# Designing a minibinder against ribonuclease P protein

The target is the ribonuclease P protein component from Pseudomonadota.

Target sequence: MSAEDFGFPDLYRLRTPAEYKNVFSNPVKSTDRYFTVLAINSPLPHPRLGLAIAKKAIKKAVARNRIKRTVRESFRLQKQQIVNIDIVVLARGDAANADVQILRKSLERHWLKLVDRCDSCS

Starting binder sequence: MKEKIKKVLEEAKEMRKNGVSRSEIYKFIYENFKDEFKKVKINSPEDLKSYVEDVEFDGGVSSPDFELMLFIIEVLLEEIQ

All structures and binding effects here are predicted by computation, not measured in a laboratory.

## Trial 1

Problem: Is the binder swap V75->W predicted to hold the target more firmly than the starting design does?

Solution: Yes, far more firmly. In binder helix 4, valine rests against target T36 and L90. Tryptophan gives up T36, keeps L90 and reaches target strand residues A52 and I53, so its broad ring probably covers this nonpolar patch better. Binder F57 also gains contact with target F24. This variant becomes the parent sequence, the best design so far, on which new swaps are made.

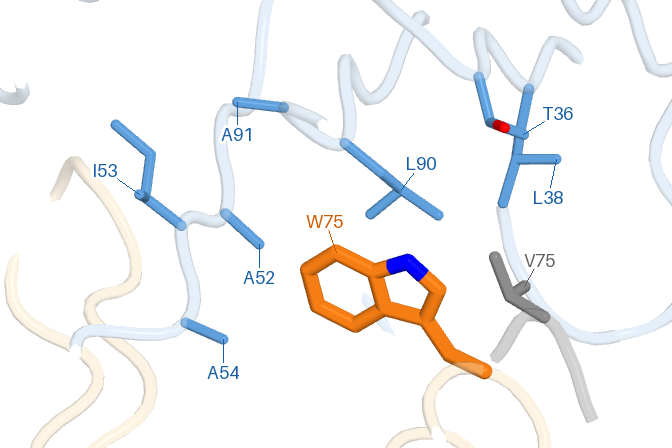
V75->W, with the old side chain gray, the new one orange and target residues, including T36, A52, I53 and L90, blue. These views use one predicted model apiece and draw its polar contacts as dashes; some don't hold up in repeat predictions, and the text doesn't count them.

## Trial 2

Problem: Relative to the parent sequence, would K27->E be expected to raise or lower binding?

Solution: Neither; binding likely stays about the same. This position in binder helix 2 has no lasting target contact with either charge. Binder V40 and K41 gain backbone hydrogen bonds to target K56 without evident benefit, and the parent sequence stands.

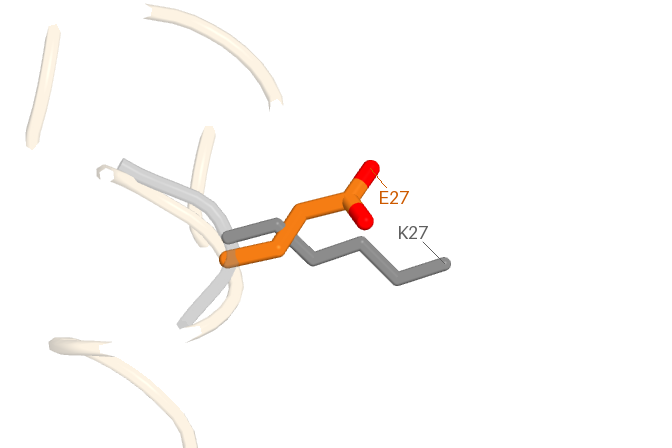
K27->E, with no target residue near enough to draw.

## Trial 3

Problem: What does D54->S do to the modelled interaction?

Solution: Nothing notable; the interaction holds. Like aspartate, serine in binder helix 3 lies against target K55. It adds contact with target K56 and hydrogen bonds to the backbone of both lysines, which may merely replace bonds to water. The swap is not kept.

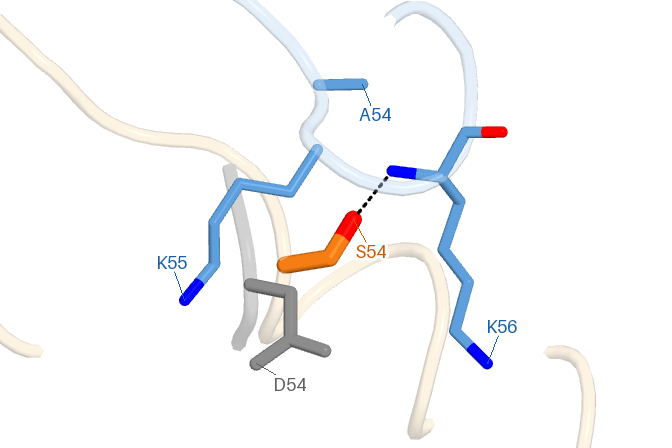
D54->S beside target A54, K55 and K56.

## Trial 4

Problem: Do Y51->L, F71->H and E79->S leave the target bound more firmly?

Solution: No, far less firmly in the prediction, which yields no reliable pose. In the parent sequence, Y51 meets target A54 and K56, F71 sits among target F24, L38 and L90, and E79 pairs with target R92. Polar histidine may suit that greasy patch poorly, and serine cannot form a salt bridge, but the effects cannot be separated. All are discarded.

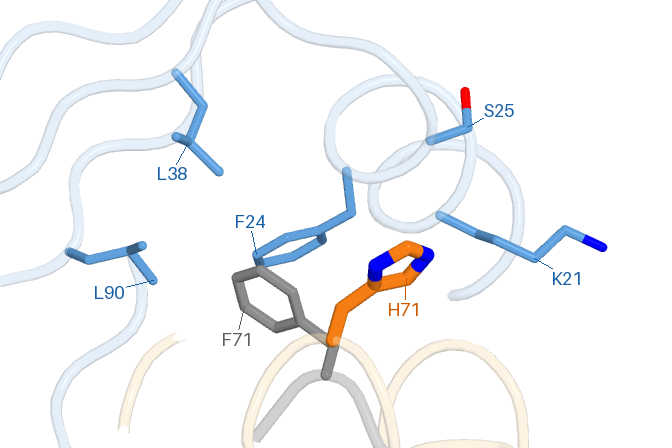
F71->H among target F24, L38 and L90.

## Trial 5

Problem: Would E56->R, G59->N and E79->H be expected to raise or lower binding?

Solution: Lower it sharply, most likely. Binder E56 forms salt bridges with target K55, R64 and K68, binder E79 with target R92, and binder G59 grazes the target's R13 to R15 loop. The variant cannot be placed with confidence. Removing acids and putting arginine among positive charges plausibly hurts, and the parent sequence stays.

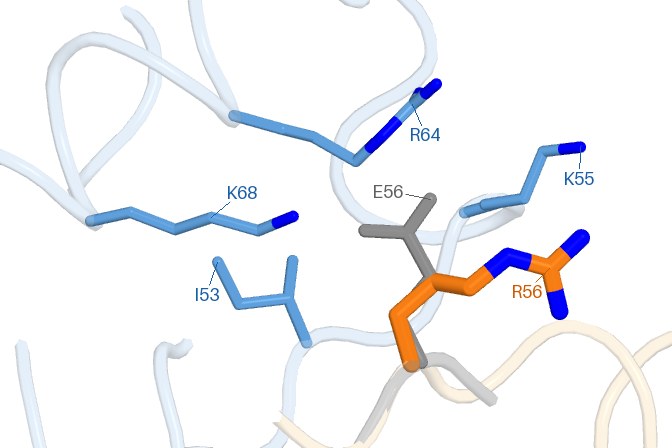
E56->R near target I53, K55, R64 and K68.

## Trial 6

Problem: What do V55->F, D58->E and V61->G do to the predicted interaction?

Solution: They loosen it greatly and are dropped. Binder F55 extends valine's contact with target A54 to A52, I53 and L90, while binder W75 loses A52 and F71 loses L90, suggesting that the rings compete for space. Binder E58 keeps the salt bridge to target R13 but not R72, and glycine forfeits valine's packing against target P17 and Y20. No single swap can be blamed.

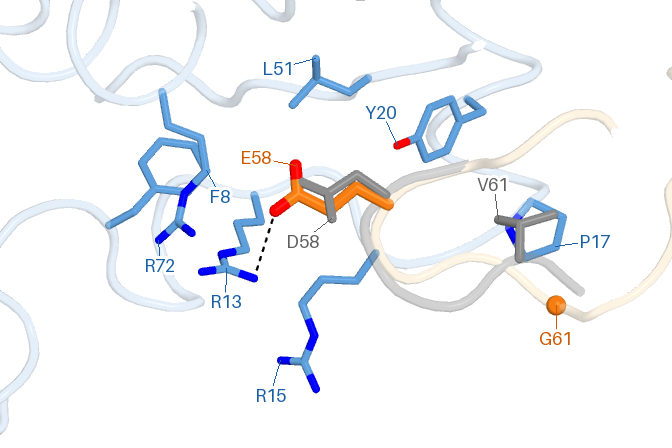
D58->E and V61->G with target R13, P17, Y20, L51 and R72.

## Trial 7

Problem: Is the target held more firmly with Y51->R, F57->H and E78->K?

Solution: No, predicted binding is much weaker, and the new contacts are uncertain. The swaps replace the binder tyrosine against target A54 and K56, the phenylalanine against target Y20, F24 and A52, and the glutamate paired with target K29. Repulsion by the lysines and poorer nonpolar packing could both contribute. None is retained.

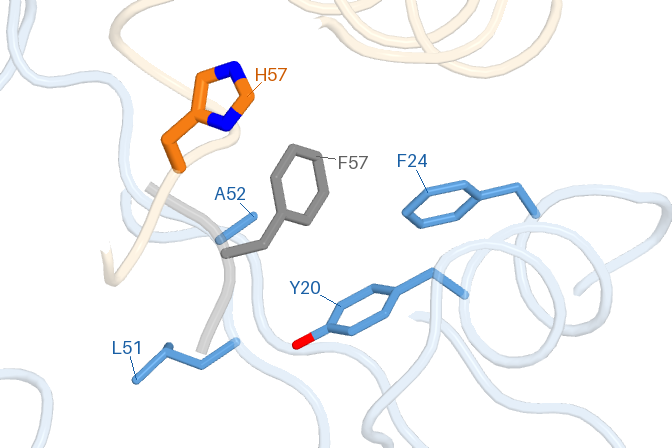
F57->H laid onto the parent sequence's pose, with target Y20, F24, L51 and A52.

## Trial 8

Problem: Should D54->P, E56->Q and D65->E raise or lower binding?

Solution: Lower it greatly, by prediction, so they are left behind. In the parent sequence, D54 touches target K55, E56 pairs with target K55, R64 and K68, and D65 pairs with target K21. Proline may distort the binder's backbone and glutamine lacks the charge for salt bridges, but no dependable pose supports either explanation.

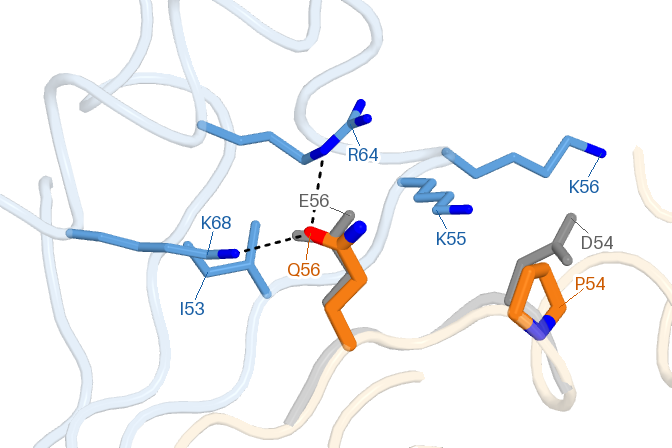
E56->Q and D54->P near target K55, K56, R64 and K68.

## Trial 9

Problem: How do K27->E, D54->E and I72->L affect the computed interaction?

Solution: They loosen it and are not kept. Binder E54 only brushes target K55, where aspartate nestles against it, and binder positions 27 and 72 have no stable target contact before or after. Binder F57, D65 and W75 lose packing against target F24, K21 and A52, respectively, so the harm may be indirect.

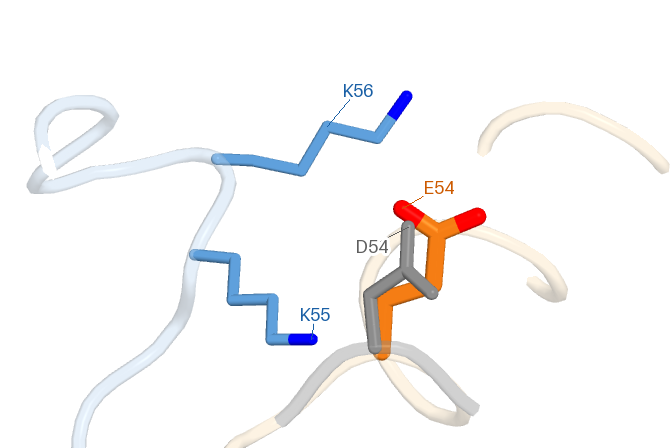
D54->E beside target K55 and K56.

## Trial 10

Problem: Does D58->E alone leave the target bound more firmly?

Solution: No, about as firmly in the model. Glutamate preserves the backbone hydrogen bonds with target Y20 and L51 and the salt bridge to target R72, while losing the one to R13. Either acid appears to serve on this binder strand, and the parent sequence keeps D58.

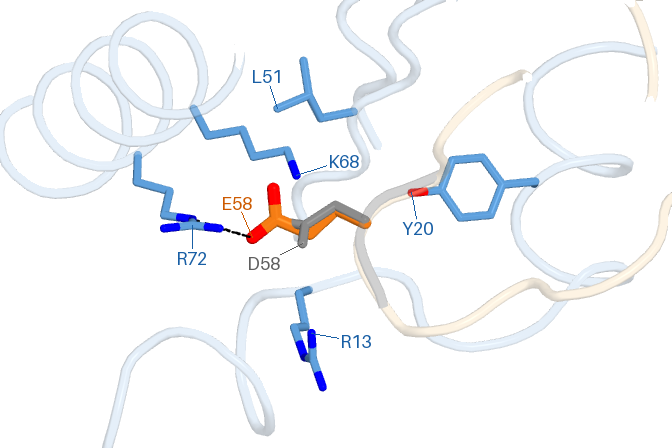
D58->E with target R13, Y20, L51 and R72.

## Trial 11

Problem: Would F57->V, D58->E and D65->L be expected to raise or lower binding?

Solution: Lower it steeply, most likely, and no convincing pose emerges. Valine may be too small to replace binder F57 against target Y20, F24 and A52, and leucine cannot reproduce binder D65's salt bridge to target K21. Since D58->E is tolerated alone, suspicion falls on the other swaps or the combination. The set is rejected.

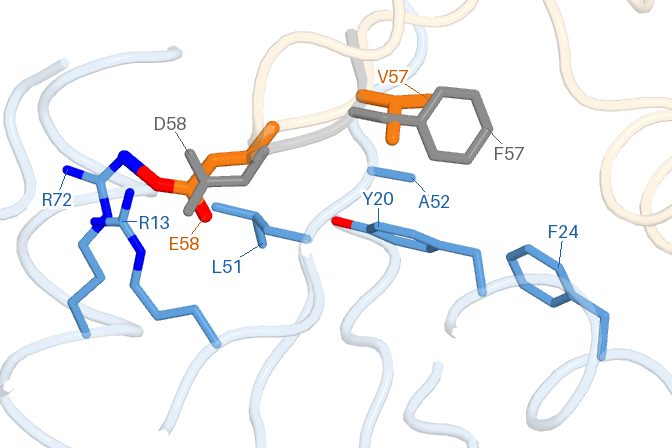
D58->E and F57->V near target R13, Y20, F24, A52 and R72.

## Trial 12

Problem: What does E56->L do to the predicted interaction?

Solution: Its strength holds, though the pose shifts. The binder loses glutamate's backbone bond with target I53 and salt bridges to target K55, R64 and K68. Leucine instead takes over target Y20, F24 and A52 from binder F57, and binder D47 pairs with target K56. These gains seem to offset the losses, and the parent sequence is unchanged.

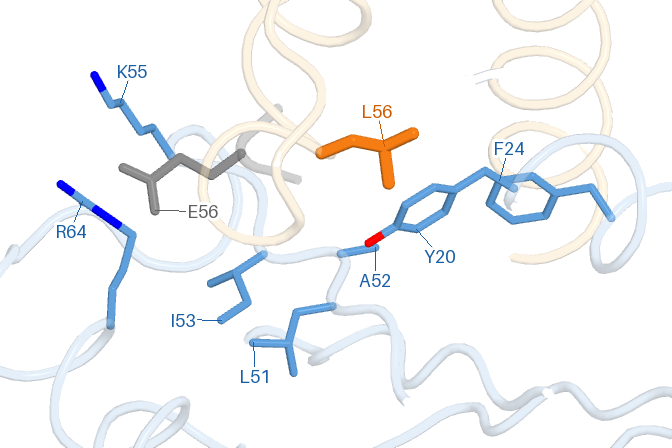
E56->L with target Y20, F24, A52, K55 and R64.

## Trial 13

Problem: Is D54->Y predicted to give a firmer grip than the parent sequence has?

Solution: No, a far weaker one. Tyrosine still touches target K55 and adds a backbone hydrogen bond there, but binder F57 loses target F24 and binder D65 loses target K21. Since serine is tolerated, bulk may unsettle the wider interface, although the local contacts do not explain so large a drop. The swap is discarded.

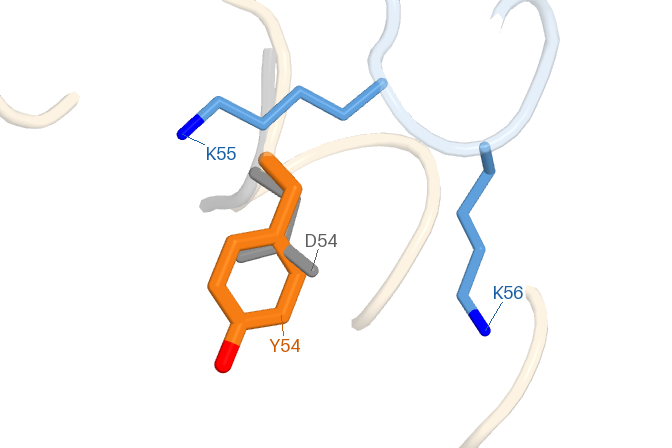
D54->Y beside target K55 and K56.

## Trial 14

Problem: Would Y51->E, E56->I and D65->Y raise or lower binding?

Solution: They are expected to lower it greatly, and the variant's placement is unresolved. They remove the binder's ring against target A54 and K56, its acid facing target K55, R64 and K68, and its acid facing target K21. The losses may add up. The parent sequence remains.

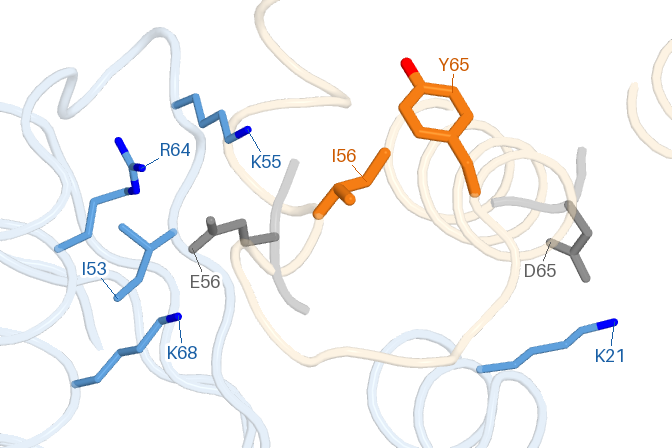
E56->I and D65->Y with target K21, K55, R64 and K68.

## Trial 15

Problem: What does F57->E do to the modelled interaction?

Solution: It loosens it severely, leaving no trustworthy pose. Binder F57 lies against target Y20, F24 and A52. Glutamate probably fails because it removes that nonpolar packing and brings a charge that is costly to bury, even on a target rich in lysine and arginine. F57 stays.

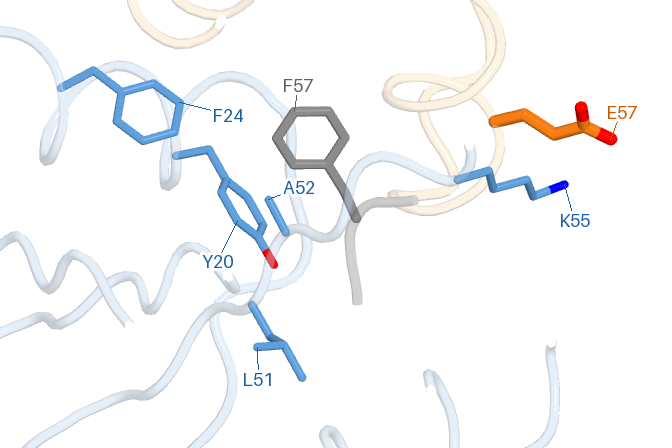
F57->E laid onto the parent sequence's pose, with target Y20, F24 and A52.

## Trial 16

Problem: Do E56->W, F57->Q and V61->H secure the target more firmly?

Solution: No, far less firmly by prediction, with no credible arrangement to inspect. The binder gives up E56's salt-bridging charge, F57's ring beside target Y20 and F24, and V61's nonpolar fit against target P17 and Y20. Losing F57 might suffice, as trial 15 suggests, but is not isolated here. None carries forward.

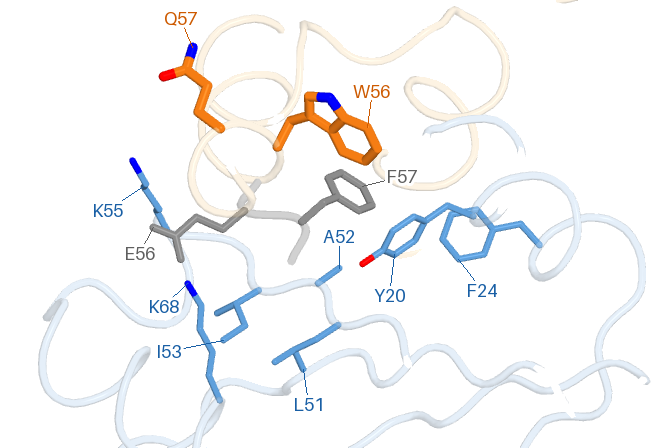
E56->W and F57->Q laid onto the parent sequence's pose, near target Y20, F24, K55 and K68.

## Trial 17

Problem: Are E56->L, L68->I and F71->S expected to raise or lower binding?

Solution: Lower it heavily, most likely, with the pose left in doubt. In the parent sequence, L68 touches target K21 and F24, and F71 covers target F24, L38 and L90. E56->L is tolerated alone and isoleucine stays nonpolar, making the small, polar serine a plausible but unproven cause. The set is dropped.

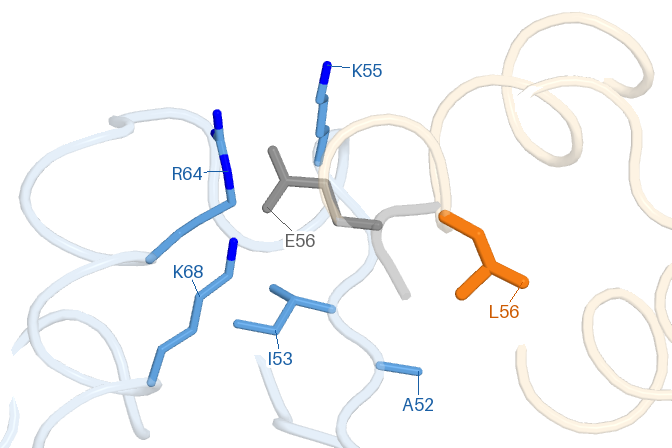
E56->L laid onto the parent sequence's pose, near target I53, K55, R64 and K68.

## Trial 18

Problem: What do K27->E, K38->E and L68->I do to the predicted interaction?

Solution: They tighten it, and all three join the parent sequence. In binder helix 4, isoleucine keeps leucine's contacts with target K21 and F24 and adds target P17. Binder positions 27 and 38 make no persistent target contact either way, but their negative charge may favor attraction to this basic target. Packing, charge or both could be responsible.

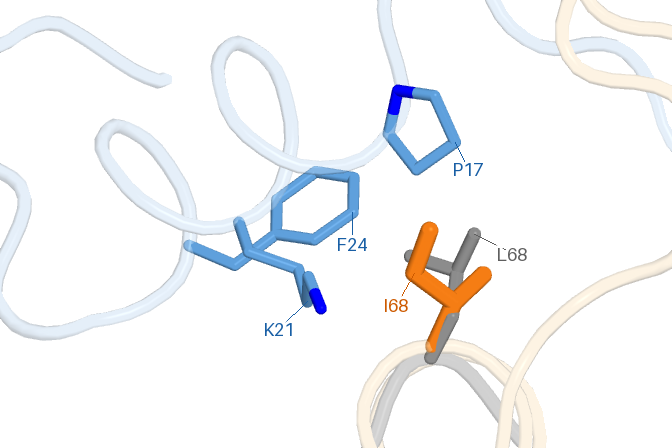
L68->I beside target P17, K21 and F24.

## Trial 19

Problem: Do S50->E, E56->Y and D65->L hold the target more firmly than the updated parent sequence does?

Solution: No, about as firmly in the prediction. Binder E50 forms a salt bridge with target K56, which serine only skims. Binder Y56 loses the salt bridges to target R64 and K68, but keeps the backbone bond with target I53 and hydrogen bonds to target R72. Binder L65 trades a salt bridge to target K21 for added packing against target P17. The exchanges appear to balance and are not adopted.

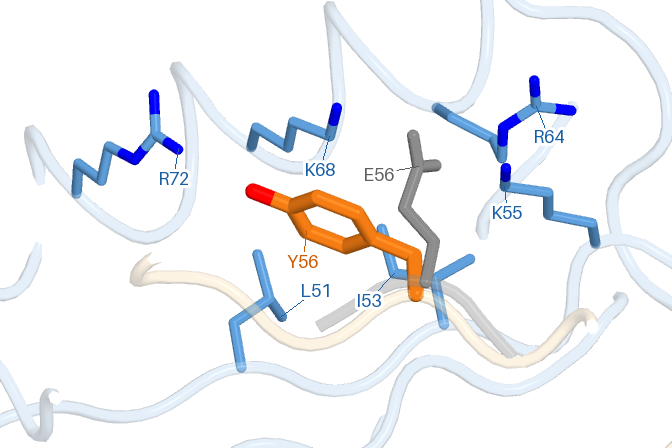
E56->Y with target I53, R64, K68 and R72.

## What this target wants from a binder

The best design carries K27->E, K38->E, L68->I and V75->W. It is predicted to bind far better than the start, with a confidently modelled interface.

Final binder sequence: MKEKIKKVLEEAKEMRKNGVSRSEIYEFIYENFKDEFEKVKINSPEDLKSYVEDVEFDGGVSSPDFEIMLFIIEWLLEEIQ

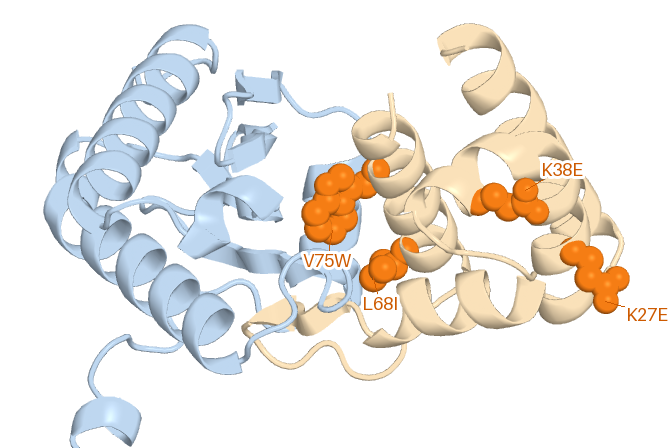
The final complex, with the target pale blue, the binder pale orange and side chains that differ from the start as orange spheres.

The predictions favor a binder strand whose positions 56 and 58 pair with the backbone of target I53 and L51, supported by nonpolar packing. The clearest preferences are binder F57 against target Y20 and A52, and binder W75 against target A52, I53 and L90. Binder Y51, V61, I68 and F71 supply further aromatic and aliphatic contacts, though they are tested only in combinations.

Around this core, the predictions favor binder acids facing target bases: D58 with R13 and R72, D65 and E67 with K21, E78 with K29, and E79 with R92. Binder E56 pairs with target R64 and K68, but can give way to leucine or tyrosine in variants that form other contacts.

On the binder, the predictions argue against an acid at position 57 or a bulky ring at 54. Less directly, they discourage polar residues at 71, crowding near W75, and positive charges facing the target's lysines and arginines.